User: The target is a thioesterase domain-containing protein from Azospirillum.

Target sequence: MPAIFEPRTPDWKARCLTSFEQQPICRTLGIEMAAMEPGFCEMRLPFRADLTQQHGFFHAGMVSTLADNAGGYAALTLMPAGAEVLAVEFKINLMSPAKGEVMIARARVVKPGRTLVITQVEVSMLDGGVEKDCALMQQTAFCVMPK

Starting minibinder: SEETYAEAFDRMARIYFKTKAIAEKKGLEAGLKMVGGEIVDLEALKKELAEKAKKALGEEFDEEVVRDIIDAQIELGYEKAKELKEAEEELKNQ

A model of the two together, with the target as the first chain:
Amino acid sequence: MPAIFEPRTPDWKARCLTSFEQQPICRTLGIEMAAMEPGFCEMRLPFRADLTQQHGFFHAGMVSTLADNAGGYAALTLMPAGAEVLAVEFKINLMSPAKGEVMIARARVVKPGRTLVITQVEVSMLDGGVEKDCALMQQTAFCVMPK
Amino acid sequence: SEETYAEAFDRMARIYFKTKAIAEKKGLEAGLKMVGGEIVDLEALKKELAEKAKKALGEEFDEEVVRDIIDAQIELGYEKAKELKEAEEELKNQ
């Protein structure tokens, strides 16, 4: 069973959606917000040939960008009003070619610390109705409150 | 407070990487001891690491942030130690 988290502000979802809508890289790449719950975020990136490396699957940078965004929003769902999320570190294991119709990142908070949040992001490719895992990211993010 | 978000990002990153550098190796060492059957006084270890972080960070020391980083490094060290023990057991059974 995934953990059940409580948000720390009632407007957590609207805040995350506003942040997503204000982020130019998501518009540029075509990243879509698919779902959010406290401590969870699913984002998607439909395949585009101009986002590929020379062998025709998503460039590792695109996989990383999608996973980083999903992890950041999963963390932000649990942060207090006025906080911003800062990713300070992530490691991504690129385990299979990201080839298919839609790349899907599903991020879950695994450590919901008060100031430090660790997420795990599973990345898969959807192709012909079947999802196949292609990457795994662990991300460390901070709840940043200006003093 | 007049701190911008960019300045807060910079401050938090400095705190993170200095504290991680202090705690990471000790977290793994403690984890290896625990999976090997030793009793480790984790509260004493956390106190020791927090004192070292305080000296390294000076005026930037933030007790709550440092505590969270140290806790995470100890937890990550234990998880890594378990992975290593499982791999060692598999090799013995080959």

All structures and binding effects here are computed estimates that await experimental testing.

The first step changes the binder's D to H at position 68 and L to T at position 76, in helix 3. D68 hydrogen-bonds to target T115's backbone and side chain; L76 touches target I118. Could this boost predicted binding?

Reply: No, it is predicted to reduce binding. H68 keeps only the side-chain bond, and T76 leaves I118. Either loss could matter. The starting design remains the template for further replacements.

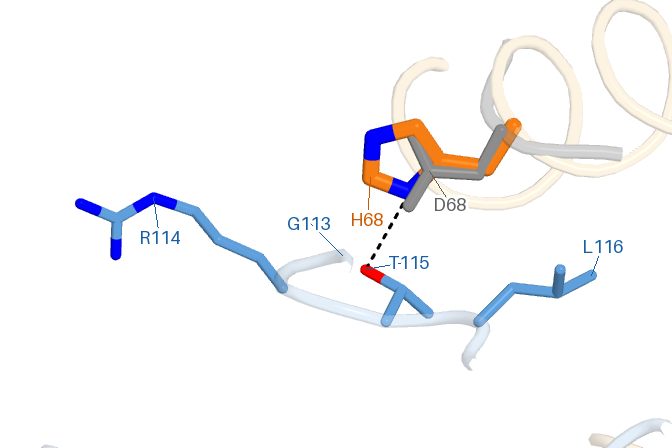
D to H at position 68 beside target R114 and T115, with the old side chain gray, the new orange and target residues blue. Each close-up shows one of several predicted models, with close polar atoms joined by dashes; the description keeps to bonds found in a majority of the models.

User: Next are T to W at position 4 and V to Y at position 65. Loop residue T4 grazes target P146; V65 touches target T115 and F142. Is the modelled binder stronger or weaker?

Reply: Neither; predicted binding is comparable, so the template stays. W4 covers target E84 and V144 through P146, and Y65 adds a hydrogen bond to target C143's backbone. Binder S1 and E3 lose bonds to target K147, perhaps cancelling those gains.

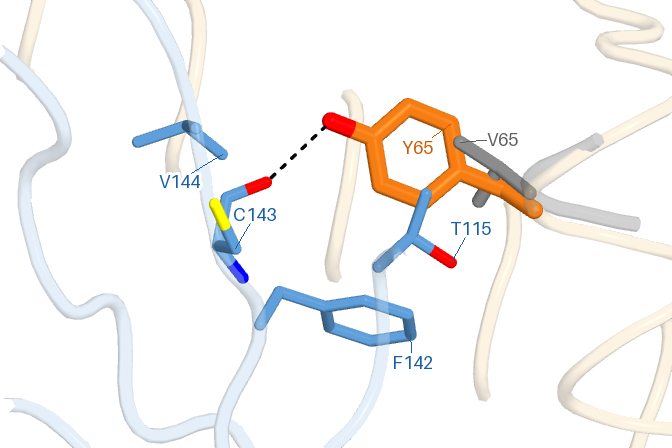
V to Y at position 65, near target T115, F142 and C143.

User: Take F to L at position 9 and E to H at position 64. F9, in helix 1, touches target L86; E64 forms a salt bridge with target R114. Better or worse?

Reply: A worse binder, by prediction. No reliable bound arrangement emerges, so contacts cannot explain the result.

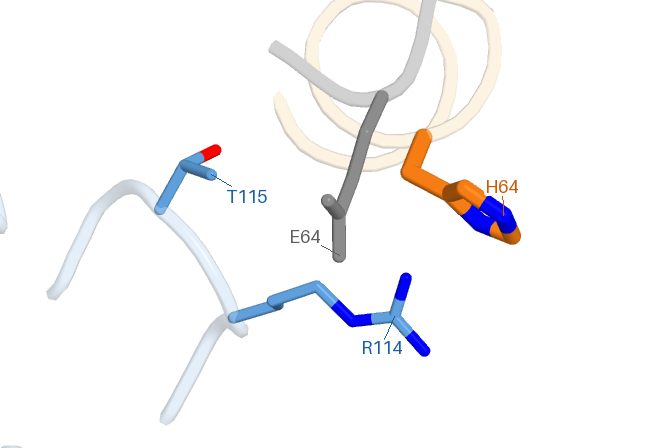
E to H at position 64, near target R114 and T115.

User: Binder E3 hydrogen-bonds to target K147's backbone, and E64 pairs with target R114. Would E to Y at position 3 and E to A at position 64 make the binder better?

Reply: Probably not; it looks worse. Y3 makes no lasting contact, and A64 only brushes target T115. Losing either polar attachment could loosen the hold on the target's loops.

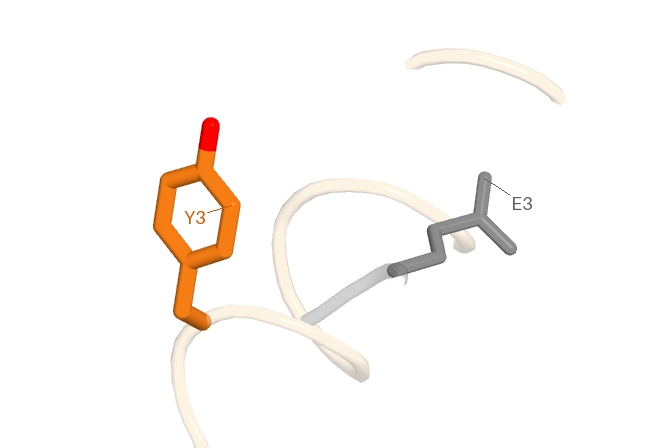
E to Y at position 3, with the old binder overlaid on the new pose and no target residue close enough to draw.

User: Binder F9 rests against target L86, and E75 against target K111. Predict how F to R at position 9 and E to V at position 75 affect complex formation.

Reply: They are predicted to leave it about unaffected, and the template stays. Both new residues keep those partners, arginine perhaps using its carbon chain in place of the ring.

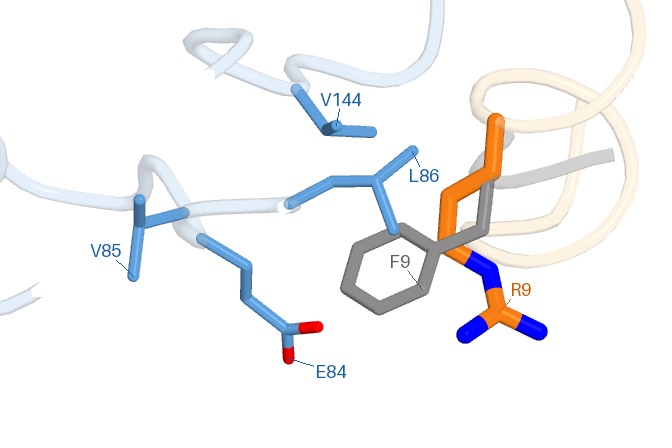
F to R at position 9, near target E84, L86 and V144.

User: Consider Y to V at position 16 and D to N at position 68. Y16 touches target V88, L116, T140 and F142 and hydrogen-bonds to E89; D68 bonds to target T115. Could this boost predicted binding?

Reply: No, predicted binding falls sharply, and the binder's placement is too uncertain to assign contacts. Valine presumably cannot span tyrosine's patch, though removing the charge at 68 may also matter.

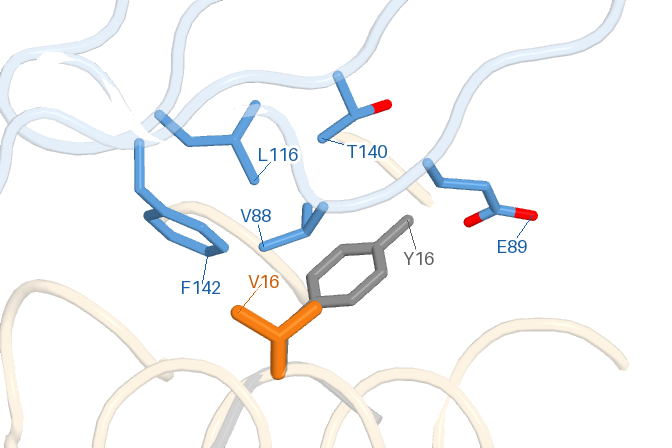
Y to V at position 16, overlaid on the earlier pose, near target V88, E89 and F142.

User: Now A to W at position 13 and I to S at position 69. A13 has no stable contact; I69 touches target L116 and F142. Would you expect a stronger or weaker binder?

Reply: Far stronger, by prediction, and this becomes the template. W13 only grazes target V88 and F142, and S69 grazes L116. However, binder F9 gains target F142, M12 gains T115, and D68 gains L116. The helices may settle more favourably, but neither replacement can be credited alone.

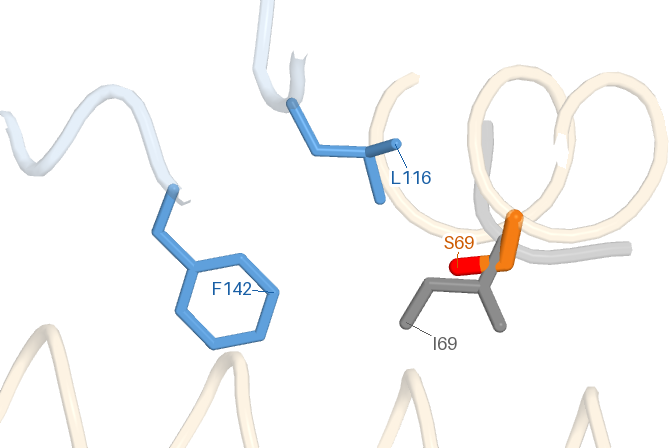
I to S at position 69, near target L116 and F142.

User: Binder M12 lies against target T115 and F142, and D71 against target K111. Do M to A at position 12 and D to E at position 71 give a better or worse binder?

Reply: A worse one is predicted. E71 still touches K111, while A12 keeps F142 but loses T115. Alanine may leave a gap that methionine fills.

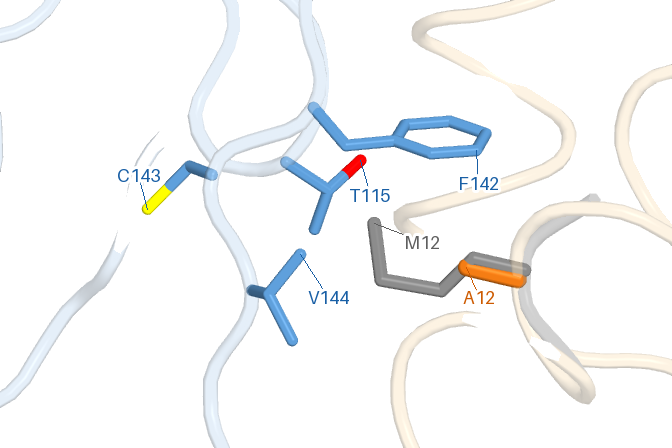
M to A at position 12, near target T115 and F142.

User: Binder A8 skims target V144 through P146, and R11 touches the similarly charged target K147. Would A to G at position 8 and R to M at position 11 make the binder better?

Reply: Probably not; it looks far worse. The binder shifts, M11 meets target F142, and G8 brushes L86 and F142. Binder E3 and Y5 lose bonds to the target backbone. Glycine may destabilise helix 1, or arginine may help position it despite the charge repulsion.

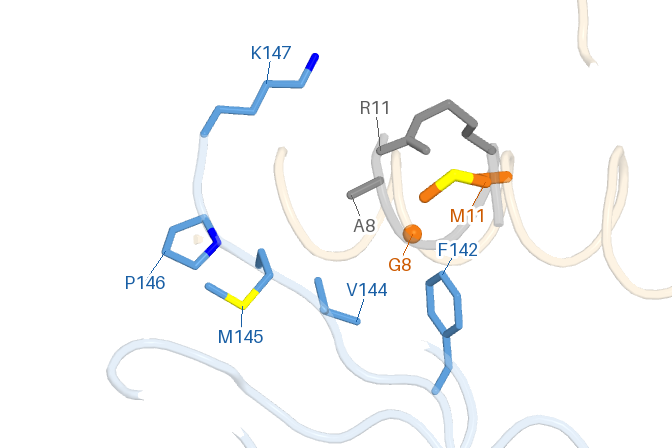
A to G at position 8 and R to M at position 11, near target F142, V144 and K147.

User: In the template, E75 touches target V110, and E79 grazes target Q120 and Q138. Predict how E to F at position 75 and E to T at position 79 affect complex formation.

Reply: It is predicted to be favoured, and both replacements join the template. F75 spreads across target V110, K111 and I118, while T79 brushes Q138. The ring plausibly suits these nonpolar side chains and lysine's carbon stem, although T79 may contribute.

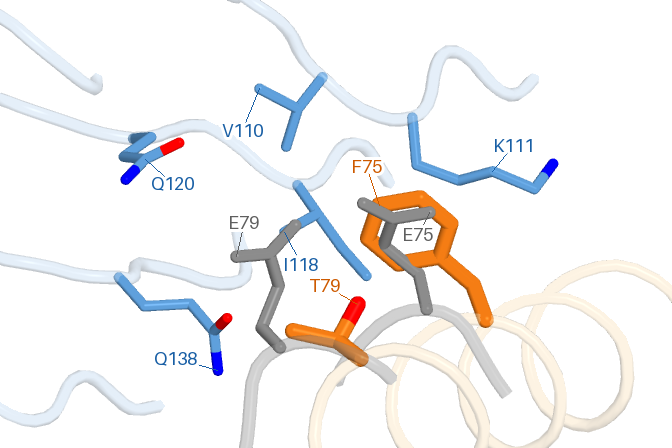
E to F at position 75 and E to T at position 79, near target V110, K111, I118 and Q138.

User: Binder F9 contacts target L86 and F142; M12 contacts target T115, F142 and V144. Could F to P at position 9 and M to W at position 12 boost predicted binding?

Reply: No, a large drop is predicted. W12 keeps methionine's partners, but P9 only skims target F142 and V144. Proline removes the aromatic ring and probably distorts helix 1; tryptophan may also crowd the site.

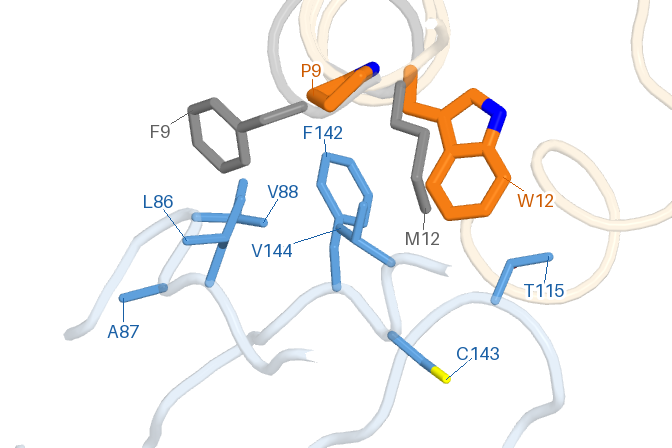
F to P at position 9 and M to W at position 12, near target L86, T115 and F142.

User: Take A to Y at position 8 and E to Q at position 64. A8 lightly touches target V144 through P146; E64 pairs with target R114. Is the modelled binder stronger or weaker?

Reply: Much weaker, by prediction. Y8 meets V144, and Q64 touches target R114 and T115 without a salt bridge. Binder E3 and Y5 again lose bonds to the target backbone. Tyrosine may wedge that end away, and the lost charge could add to the cost.

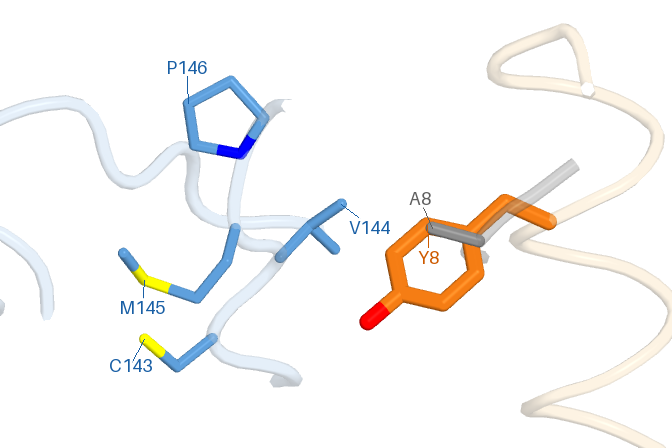
A to Y at position 8, near target V144, M145 and P146.

User: Assess Y to Q at position 16 and E to D at position 64. Y16 spans the target's strands and bonds to its E89; E64 pairs with target R114. Better or worse?

Reply: A far worse binder is predicted. D64 preserves the salt bridge, whereas Q16 keeps only target V88 and F142, losing E89, L116 and T140. That suggests the missing tyrosine matters, though this step does not isolate it.

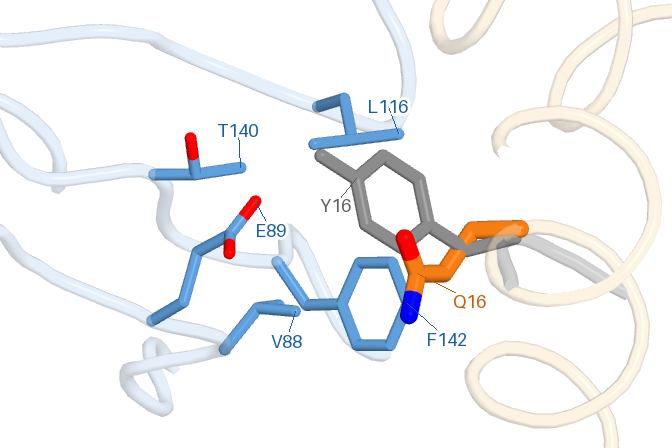
Y to Q at position 16, near target V88, E89, L116 and F142.

User: Binder Y5 touches target E84 and P146 and bonds to G82's backbone; W13 grazes target V88 and F142. Would Y to L at position 5 and W to A at position 13 make the binder better?

Reply: Probably, yes, and this becomes the template. L5 nestles against target E84, L86 and V144, A13 touches F142, and binder E3 gains a backbone-to-backbone bond with target K147. Smaller nonpolar residues may let helix 1 fit more snugly. Tryptophan at 13 appears dispensable here.

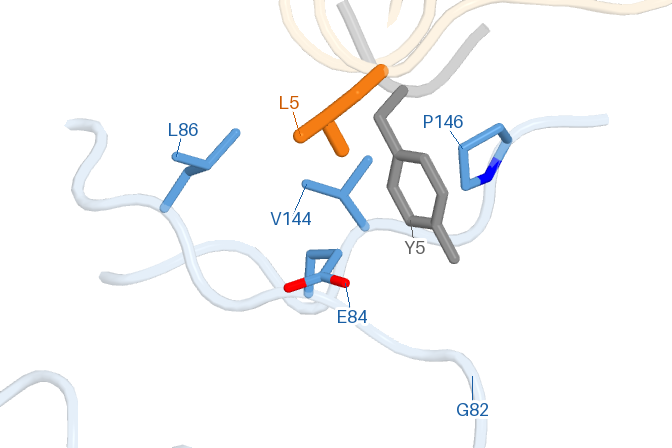
Y to L at position 5, near target E84, L86 and V144.

User: Binder F9 touches target L86, V88 and F142; Y78 has no lasting contact. Predict how F to Y at position 9 and Y to K at position 78 affect complex formation.

Reply: It is predicted to stay about level, so the template is unchanged. Y9 hydrogen-bonds to target A87's backbone but loses V88, possibly an even trade. K78 also finds no stable partner.

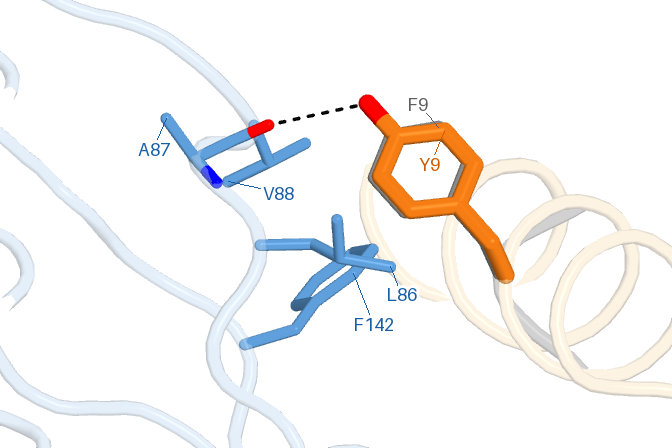
F to Y at position 9, near target L86, A87, V88 and F142.

User: Binder E3 hydrogen-bonds to target K147, and D71 brushes target K111. Could E to R at position 3 and D to K at position 71 boost predicted binding?

Reply: No, binding is expected to fall. Neither new residue holds a contact, and binder A8 loses target P146. Both replacements put positive charge near target lysines, so repulsion is plausible.

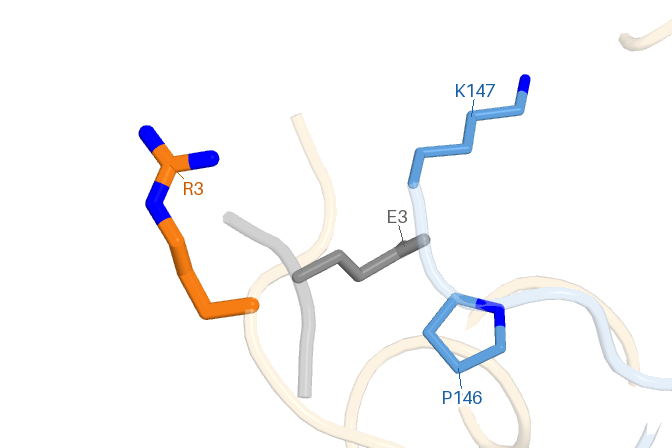
E to R at position 3, near target P146 and K147.

User: Which design ranks best, and what does this target want?

Reply: The best is the current template: SEETLAEAFDRMARIYFKTKAIAEKKGLEAGLKMVGGEIVDLEALKKELAEKAKKALGEEFDEEVVRDSIDAQIFLGYTKAKELKEAEEELKNQ

It is predicted to bind far better than the start, and carries Y to L at position 5, I to S at position 69, E to F at position 75 and E to T at position 79.

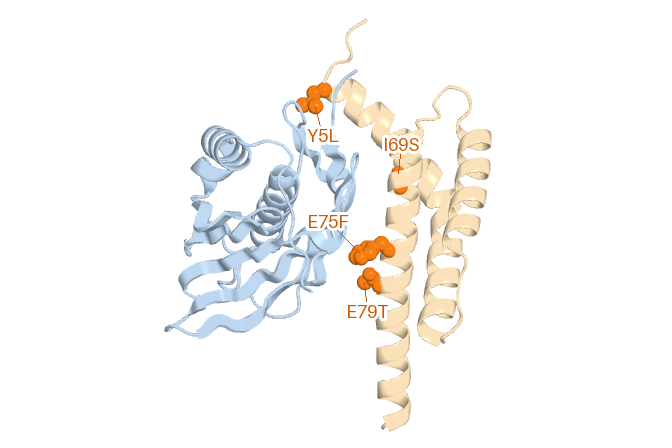
The whole final complex, with the target pale blue, the binder pale orange and side chains differing from the start as orange spheres.

Because replacements come in pairs, individual preferences are inferences. On helix 1, the predictions favour nonpolar coverage of the target's strands: leucine at 5, alanine at 8, methionine at 12, and a sizeable residue at 9, where phenylalanine and tyrosine look comparable, as does arginine in the starting design. Tyrosine at 16 combines broad packing with a hydrogen bond to target E89, which also forms a salt bridge with binder K20.

On helix 3, they favour aspartate at 68 bonding to target T115, a small serine at 69, and phenylalanine at 75 and leucine at 76 over target I118. In the opening loop, glutamate at 3 holds target K147.

They disfavour glycine or bulk at 8, proline at 9, smaller side chains at 12 or 16, and positive charge at 3 and 71. Every variant removing the acid at 64 also fares worse, though the best design shows no firm contact there.